# Binding a greasy patch ringed with acid: a minibinder for a DUF4376 domain

Some protein surfaces ask for two kinds of chemistry at once. This site on a DUF4376 domain-containing protein from Bacillota is one. Its helices and strands offer nonpolar and aromatic side chains, among them Leu92, Phe94, Leu151, Ala152 and Tyr156. Scattered around them are the acids Glu144, Glu145, Asp96, Glu155 and Glu188. A binder has to cover the greasy part without leaving the polar groups and exposed backbone poorly matched.

Target: MIIYKKTKGFEQRSDKPNENWADEDCFVVEDNSELAGKIIQAYPYYEFITDSKGNLIDVEVLDNPNILTNSKEVKIAQSKQQLAEFLQQNPLQFTDGKLYSVTEEKQTLLANAIQVYQMKVQAGLLATLKWNATGEECTEWTLEELSTLALAIAEYVEPLVAHQQSLEVQIRNATTLEELEGIEINYEMV

The starting binder is a 66-residue, three-helix protein.

Starting binder: GPDSLLDALVAQYKVQIERDPEYVDRMTPDIEEIERRFGSSGKRPYLRLLARAFRQAVEEVEEERR

Modelled complex:
Amino acid sequence: MIIYKKTKGFEQRSDKPNENWADEDCFVVEDNSELAGKIIQAYPYYEFITDSKGNLIDVEVLDNPNILTNSKEVKIAQSKQQLAEFLQQNPLQFTDGKLYSVTEEKQTLLANAIQVYQMKVQAGLLATLKWNATGEECTEWTLEELSTLALAIAEYVEPLVAHQQSLEVQIRNATTLEELEGIEINYEMV
Amino acid sequence: GPDSLLDALVAQYKVQIERDPEYVDRMTPDIEEIERRFGSSGKRPYLRLLARAFRQAVEEVEEERR
């Protein structure tokens, strides 16, 4: 394994002849050695430890300054995924006593269905609205009925989306891993 | 806003009540459960609105039948 002194980058090369020795710009470490494994695992967050002749003998592993940033990105993604799962698992009860999907896909389809219906009516075309409760076949709806369902879904979902956005702000503002880990993702409380 | 959605939900409930004479009795347990769990909590604003709309629709239909 060749290790570049300026960048700490490494590569495994088989193209060097039997004289695979260090020069001014690189160290050479035996592939599959304990030292090679330590370098790969710590890269780039380590310092070289050399003997009095300049030979690489070990590395001092440093803290990874990107752990907090990477942990934030993961936690933001988790907050979005858990919102999507919550919406999937918690359909809306409507005035007919039935349950209606509130997933992001179904919200988009509902908004599009109403918009297309209105475009057809404005164009003088035959227009019908069809929608379904979870697990049921589509039935015909009036524009007034389906628009009320769309408004109900918006009222249901808005505080959940606002909470997820608030979680993103809290996560981005965390200054330590302990503070970040203390932020709870919970949509049941909204 | 929520008042305009309230009026729309009330209108939808009144349609259901007029279509089905057993509707109020069938739905009341669900509405009572919503009121029990969330009626004083400030949580689940849509469910609290739904329950409020149900009670208002029942009252309005009864008043209209007098």

Its helix 1 lies along the target's Thr148 to Glu155 helix and reaches Phe94 and Thr95. Helix 3 brings Tyr46 and Leu50 to the strand at Leu92 and Gln93, and the loop before it places Lys43 and Arg44 near the target's tail, Glu188 and Met189. Every structure and every binding effect here comes from a computer model, not from an experiment. Each step below makes two mutations in the incumbent, the best design so far.

## Helix 3 and the strand at Gln93

The first step combines Tyr46 to Phe with Leu50 to Phe. The pair is predicted to destabilize the complex by a large margin, so the starting design remains the incumbent. Tyr46 packs on the target's Leu92, Ala152, Glu155 and Tyr156 and hydrogen-bonds to the backbone of Gln93. Phe46 loses that bond and the Leu92 contact, while Phe50 trades Gln93 for Leu92, Phe94 and Ala152. Phenylalanine has no hydroxyl, so the missing hydrogen bond probably contributes.

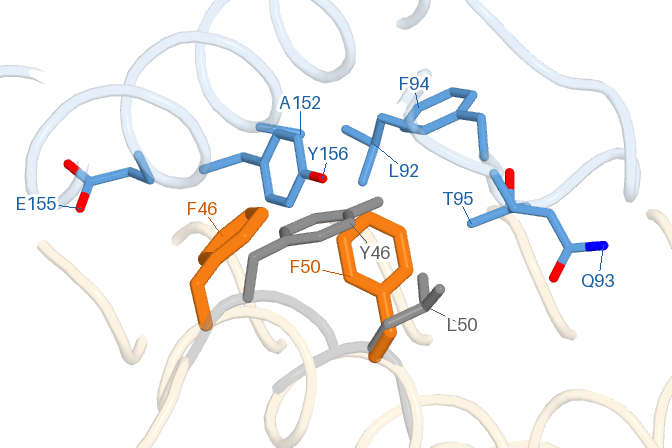
Tyr46 to Phe and Leu50 to Phe, old side chains in gray, new ones in orange, with target residues including Gln93, Ala152 and Tyr156 in blue. In every panel, a dashed line is a polar contact in that particular model; the discussion ignores those that don't recur across predictions.

Next come Leu9 to Ile in helix 1 and Pro45 to Ile at the start of helix 3. Together they make a much poorer predicted binder, and the incumbent stays. Leu9 packs on the target's Phe94 and Thr95; Ile9 keeps only marginal contact with Thr95 and Thr148. Position 45 has little contact before or after. The lost packing on Phe94 may matter, since both side chains there are nonpolar.

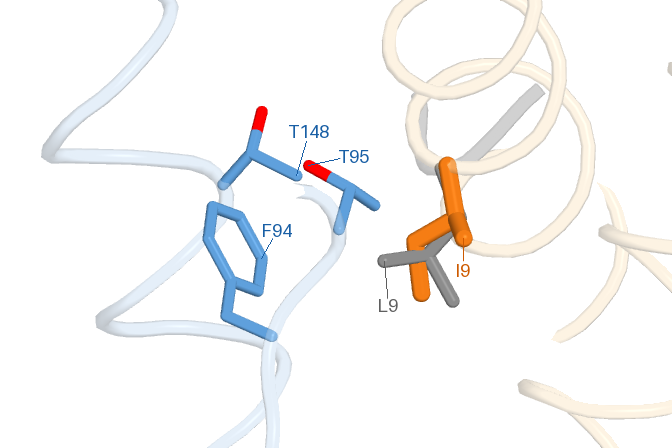
Leu9 to Ile, near the target's Phe94, Thr95 and Thr148.

## Helix 1 and the loop at Thr95

This step changes neighbors in helix 1: Gln12 to Leu and Tyr13 to Phe. The double mutant is predicted to bind more tightly and becomes the incumbent. Gln12 touches the target's Thr95, Glu145 and Thr148; Leu12 gives up Glu145 and gains Phe94. Phe13 stays on Thr95, as Tyr13 did. A nonpolar side chain beside Phe94 is a plausible benefit, though the two mutations are not separated.

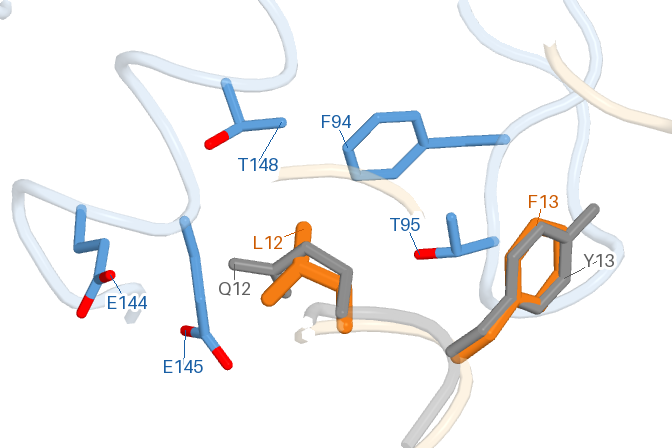
Gln12 to Leu and Tyr13 to Phe, near the target's Phe94, Thr95, Glu145 and Thr148.

Tyr23 to Phe, in helix 2, is now joined by Lys43 to Arg in the loop before helix 3. Predicted affinity rises, and both mutations are carried forward. Tyr23 hydrogen-bonds to the backbone of the target's Thr95; Phe23 gives that up and packs on Asp96. Lys43 sits on Met189, and Arg43 covers Val190 too. Arginine's larger side chain may help, but the contacts don't show why losing the hydrogen bond is tolerated.

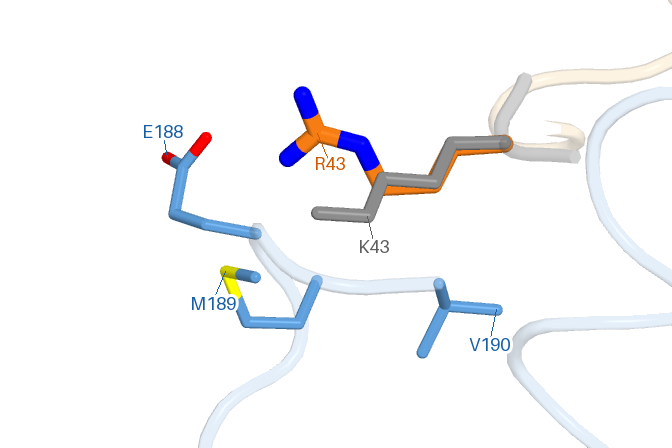
Lys43 to Arg, near the target's Glu188, Met189 and Val190.

The following step returns to helix 1 with Leu12 to Ser and Phe13 to Ile. Predicted binding is essentially unchanged, so the incumbent is kept. Ser12 loses the target's Phe94 and Thr148 but hydrogen-bonds to Thr95, while Ile13 still packs on Thr95. Serine's polar contact may offset some of the lost packing, which would make Leu12 helpful but not indispensable.

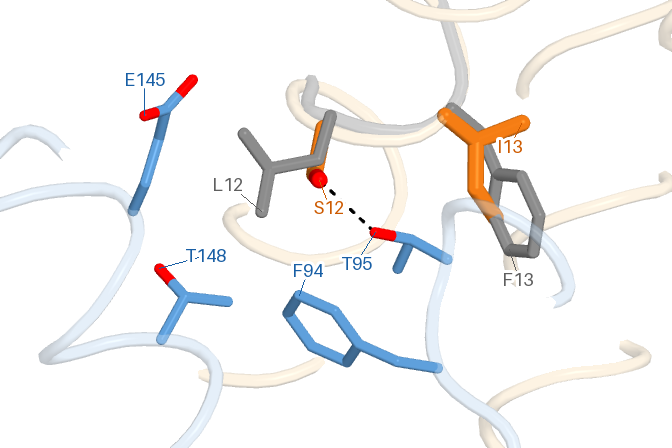
Leu12 to Ser and Phe13 to Ile, near the target's Phe94, Thr95, Glu145 and Thr148.

## The Arg44 loop and its helical neighbors

Here Arg44 to Met is paired with Leu50 to Val. The result is a far weaker predicted binder, and the incumbent holds. Arg44 forms a salt bridge with the target's Glu188 and hydrogen-bonds to the backbone of Tyr187, Glu188 and Val190; Leu50 packs on Gln93. The model cannot place the variant reliably, so its new contacts are unknown. Methionine carries no charge, however, and cannot replace the salt bridge.

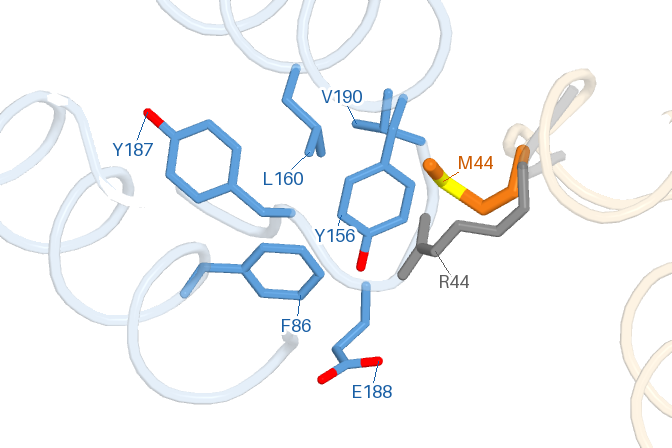
Arg44 to Met, laid onto the earlier design's pose near the target's Tyr187, Glu188 and Val190.

Leu5 to Gln, near the start of helix 1, is tested alongside Leu50 to Val. The complex is predicted to be strongly destabilized, and the incumbent does not change. Leu5 packs on the target's Leu151, Ala152 and Glu155. Gln5 keeps Leu151 and hydrogen-bonds to Glu155 but leaves Ala152, and Val50 has no lasting contact with the target. A polar side chain is probably a poorer match for Leu151 and Ala152, though Val50 may share the blame.

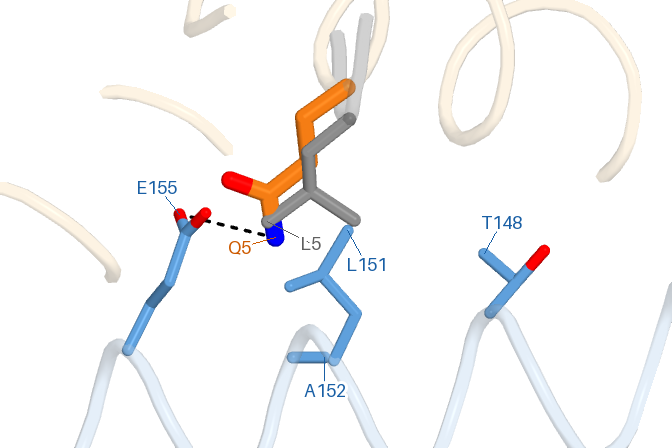
Leu5 to Gln, near the target's Thr148, Leu151, Ala152 and Glu155.

Now two neighbors in helix 1 change, Val15 to Arg and Gln16 to Lys. This version is a better predicted binder and takes over as the incumbent. Val15 has no steady contact with the target, whereas Arg15 forms a salt bridge with Glu144. Lys16 packs on Asp96, just as Gln16 did. Placing positive charge near two acids is a reasonable explanation, but the step cannot say which mutation matters more.

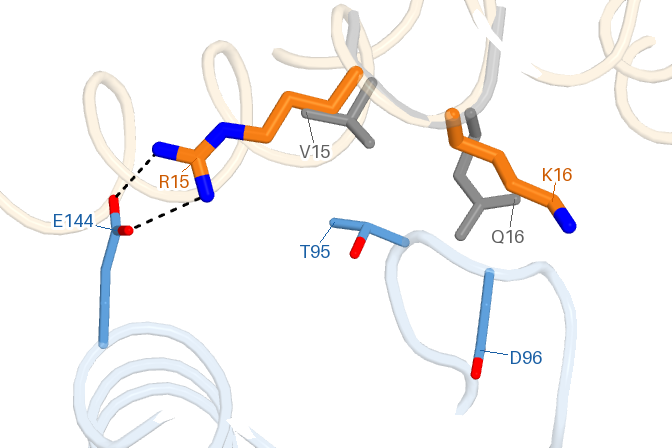
Val15 to Arg and Gln16 to Lys, near the target's Thr95, Asp96 and Glu144.

Arg15 to Tyr and Arg44 to Pro are the next pair. Predicted affinity falls steeply, leaving the incumbent in place. Tyr15 loses the salt bridge with the target's Glu144, and Pro44 loses every contact Arg44 made with Glu188 and Val190. Arg43 also comes away from Met189 and Val190. Neither replacement is charged, so both salt bridges disappear, and their separate costs stay unknown.

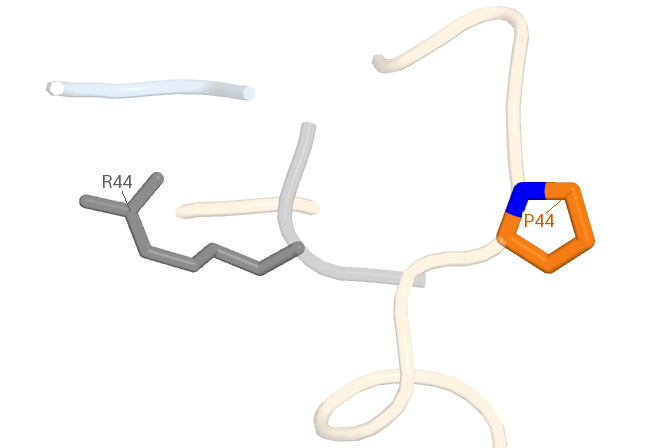
Arg44 to Pro, with the old binder laid onto the new pose.

## Helix 1, from its tip to Phe94

Pro2 to Lys, at the tip of helix 1, is combined with Leu9 to Met. Predicted affinity barely moves, and the incumbent remains. Lys2 gains a salt bridge with the target's Glu155, where Pro2 has only slight contact. Met9 keeps Thr95 but lets go of Phe94. The new charge pair may balance the lost packing, or neither change may count for much.

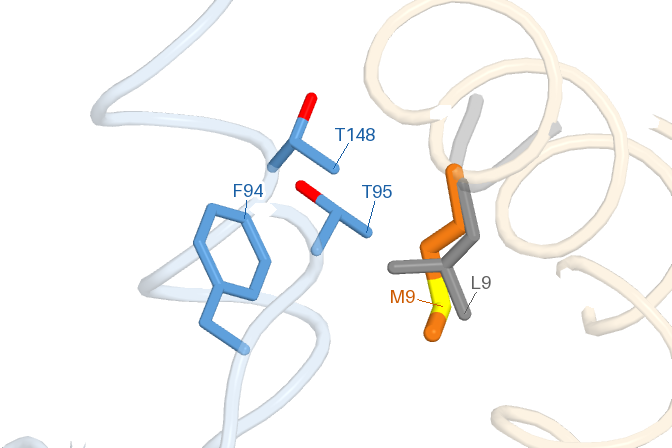
Leu9 to Met, near the target's Phe94, Thr95 and Thr148.

## Positions 13 and 23 beside Thr95 and Asp96

Phe13 to Asp and Phe23 to Val change both aromatics near this loop. The variant is predicted to bind much more weakly, so the incumbent stands. Phe13 packs on the target's Thr95 and Phe23 on Asp96, but the variant has no reliable pose from which to read new contacts. Adding a negative charge close to the target's acids is a likely problem; the part played by Val23 is unclear.

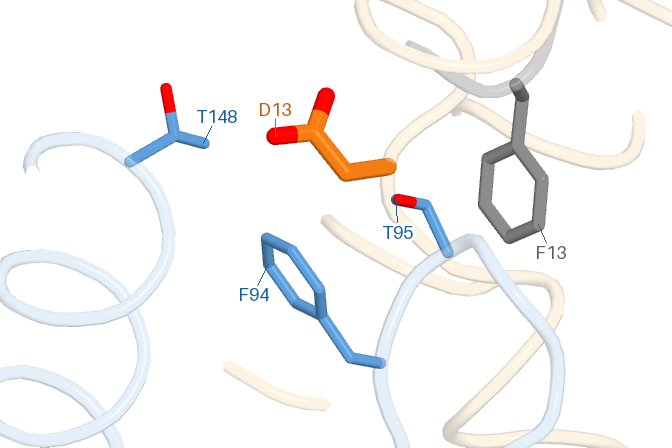
Phe13 to Asp, laid onto the earlier design's pose near the target's Phe94, Thr95 and Thr148.

This step puts tyrosine back with Phe23 to Tyr and adds Leu50 to Ile. It is a poorer predicted binder, and the incumbent is retained. Tyr23 regains its hydrogen bond to the backbone of the target's Thr95 but loses Asp96. Ile50 moves from Gln93 to Phe94, and Met27 also leaves Gln93. The recovered hydrogen bond evidently doesn't make up for the other changes, and the contacts don't single out a cause.

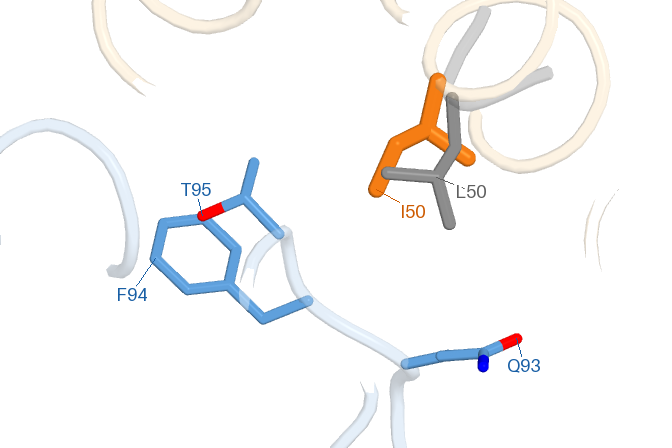
Leu50 to Ile, near the target's Gln93, Phe94 and Thr95.

## Tyr46 and the helix 1 contacts

Leu9 to His is tried with Tyr46 to Ser. The pair is predicted to destabilize the complex, and the incumbent is unchanged. His9 keeps the target's Phe94 and Thr95 and adds Thr148. Ser46 still packs on Glu155 and Tyr156, but it loses Leu92 and hydrogen-bonds to the backbone of Ala152 instead of Gln93. Serine is much smaller than tyrosine, so lost coverage is a probable factor.

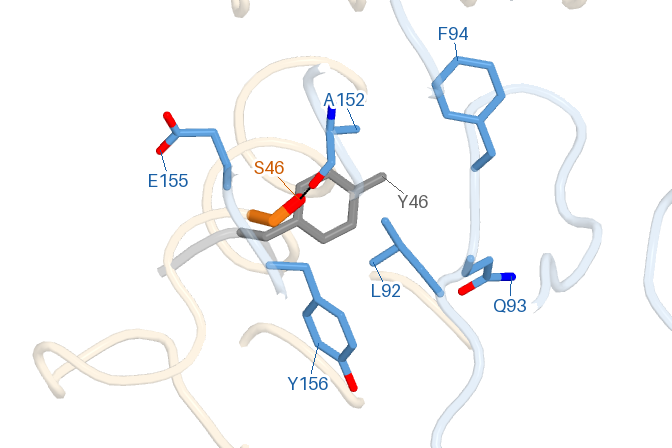
Tyr46 to Ser, near the target's Leu92, Gln93, Ala152, Glu155 and Tyr156.

Leu9 to Met appears again, this time with Arg15 to Asp. The model sees no real difference in binding, so the incumbent carries on. Met9 again keeps the target's Thr95 and loses Phe94, while Asp15 has no steady contact and gives up the salt bridge with Glu144. That bridge therefore seems less important than its charges suggest, unless Met9 is hiding a cost.

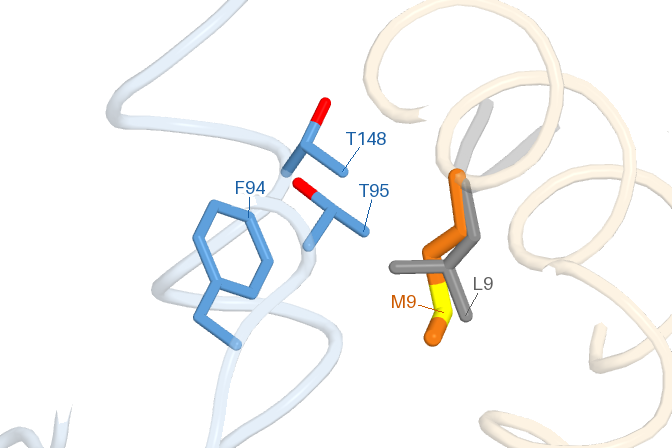
Leu9 to Met, near the target's Phe94, Thr95 and Thr148.

Phe13 to Gln and Arg15 to Leu come next. The double mutant is predicted to bind more weakly, and the incumbent survives. Gln13 still packs on the target's Thr95 and adds a hydrogen bond to its backbone; Leu15 loses the Glu144 salt bridge. The extra hydrogen bond does not rescue the design, perhaps because glutamine is less suited than phenylalanine to packing.

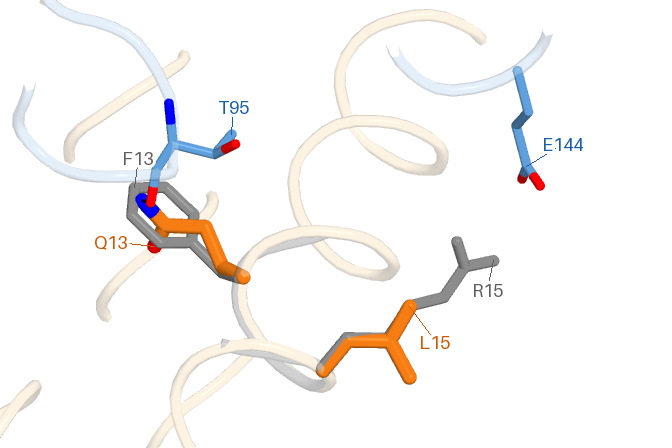
Phe13 to Gln and Arg15 to Leu, near the target's Thr95 and Glu144.

In the next step, Phe13 to Trp meets Phe23 to Gln. Predicted affinity drops sharply, and the incumbent is kept. Trp13 stays on the target's Thr95. Gln23 hydrogen-bonds to the Thr95 backbone but leaves Asp96, while Met27 loses Gln93 and Arg44 loses its hydrogen bond to the Glu188 backbone. Replacing an aromatic with a polar side chain at 23 may contribute, but these contacts don't fully explain so large a drop.

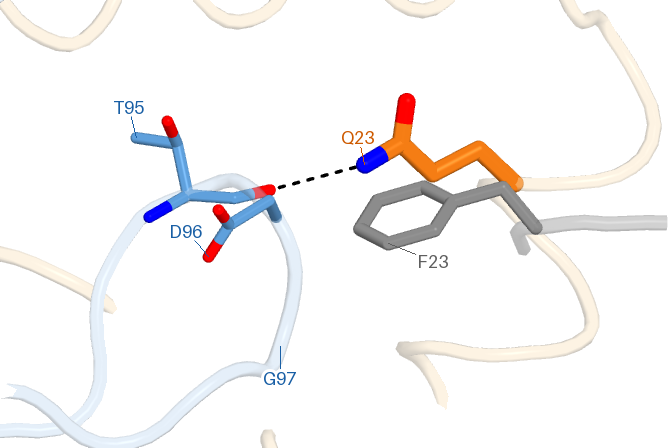
Phe23 to Gln, near the target's Thr95, Asp96 and Gly97.

## The start of helix 3

Pro45 to Met and Tyr46 to Leu alter adjacent residues. They give a far poorer predicted binder, and the incumbent stays as it was. Leu46 keeps all four of Tyr46's packing partners on the target but loses the hydrogen bond to the Gln93 backbone, which leucine cannot make. Met45 drops Pro159, and Arg44 loses its salt bridge with Glu188. The missing hydrogen bond is a likely part of the cost, not necessarily all of it.

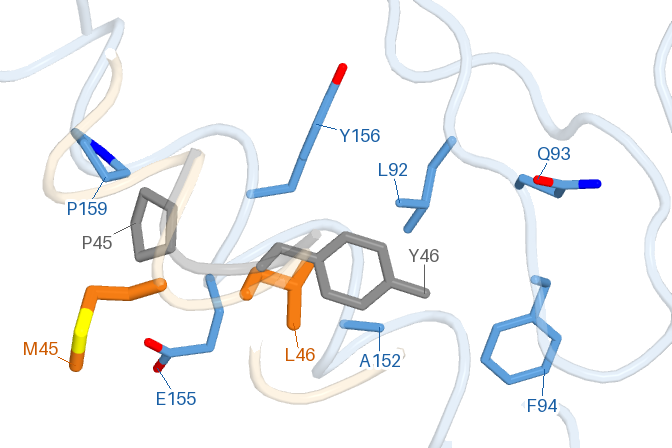
Pro45 to Met and Tyr46 to Leu, near the target's Leu92, Gln93, Glu155, Tyr156 and Pro159.

## The best design

The best design is the one that emerged from the Val15 to Arg and Gln16 to Lys step. It differs from the start by six mutations: Gln12 to Leu, Tyr13 to Phe, Val15 to Arg, Gln16 to Lys, Tyr23 to Phe and Lys43 to Arg. It is predicted to bind far more tightly than the starting design.

Best design: GPDSLLDALVALFKRKIERDPEFVDRMTPDIEEIERRFGSSGRRPYLRLLARAFRQAVEEVEEERR

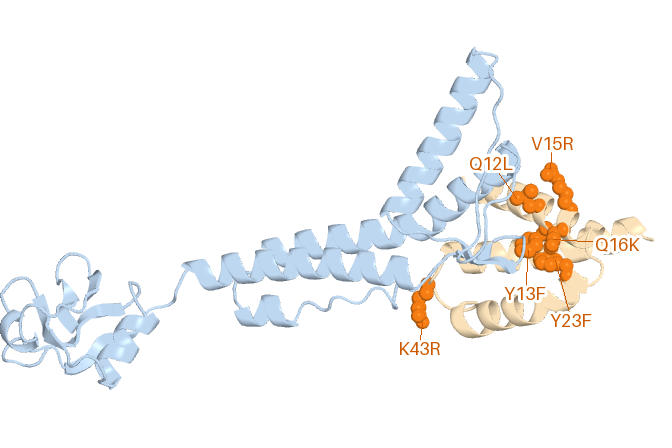
The whole final complex, target in pale blue and binder in pale orange, with the side chains that differ from the start as orange spheres.

## What this target wants from a binder

The predictions favor a tyrosine at position 46, which both packs across Leu92, Ala152, Glu155 and Tyr156 and hydrogen-bonds to the Gln93 backbone. Phe, Ser and Leu each lose that bond, and every step containing one of them falls. At position 44 they favor arginine, facing Glu188 and the tail's backbone; Met and Pro both appear in large losses. Leucine looks safest at 50, where Phe, Val and Ile appear only in weaker designs, and at 5, where Gln does. All of these mutations came with partners, so their individual costs remain uncertain.

Near Thr95, position 13 favors a nonpolar side chain of moderate size: Phe and Ile fare alike, while Asp, Gln and Trp occur in losing pairs. Position 12 accepts Leu or Ser. Phe23 belongs to the best design, and Val or Gln there accompanies large losses. At 9, Leu and Met seem interchangeable, but Ile and His come with losses.

Positive charge suits the acidic rim, with Lys16 by Asp96 and Arg43 by the tail both part of improved pairs. Arg15 looks optional, since Asp in its place costs nothing visible. The main things to avoid are losing Tyr46's hydrogen bond, removing Arg44's charge, and assuming that a new hydrogen bond will pay for lost packing.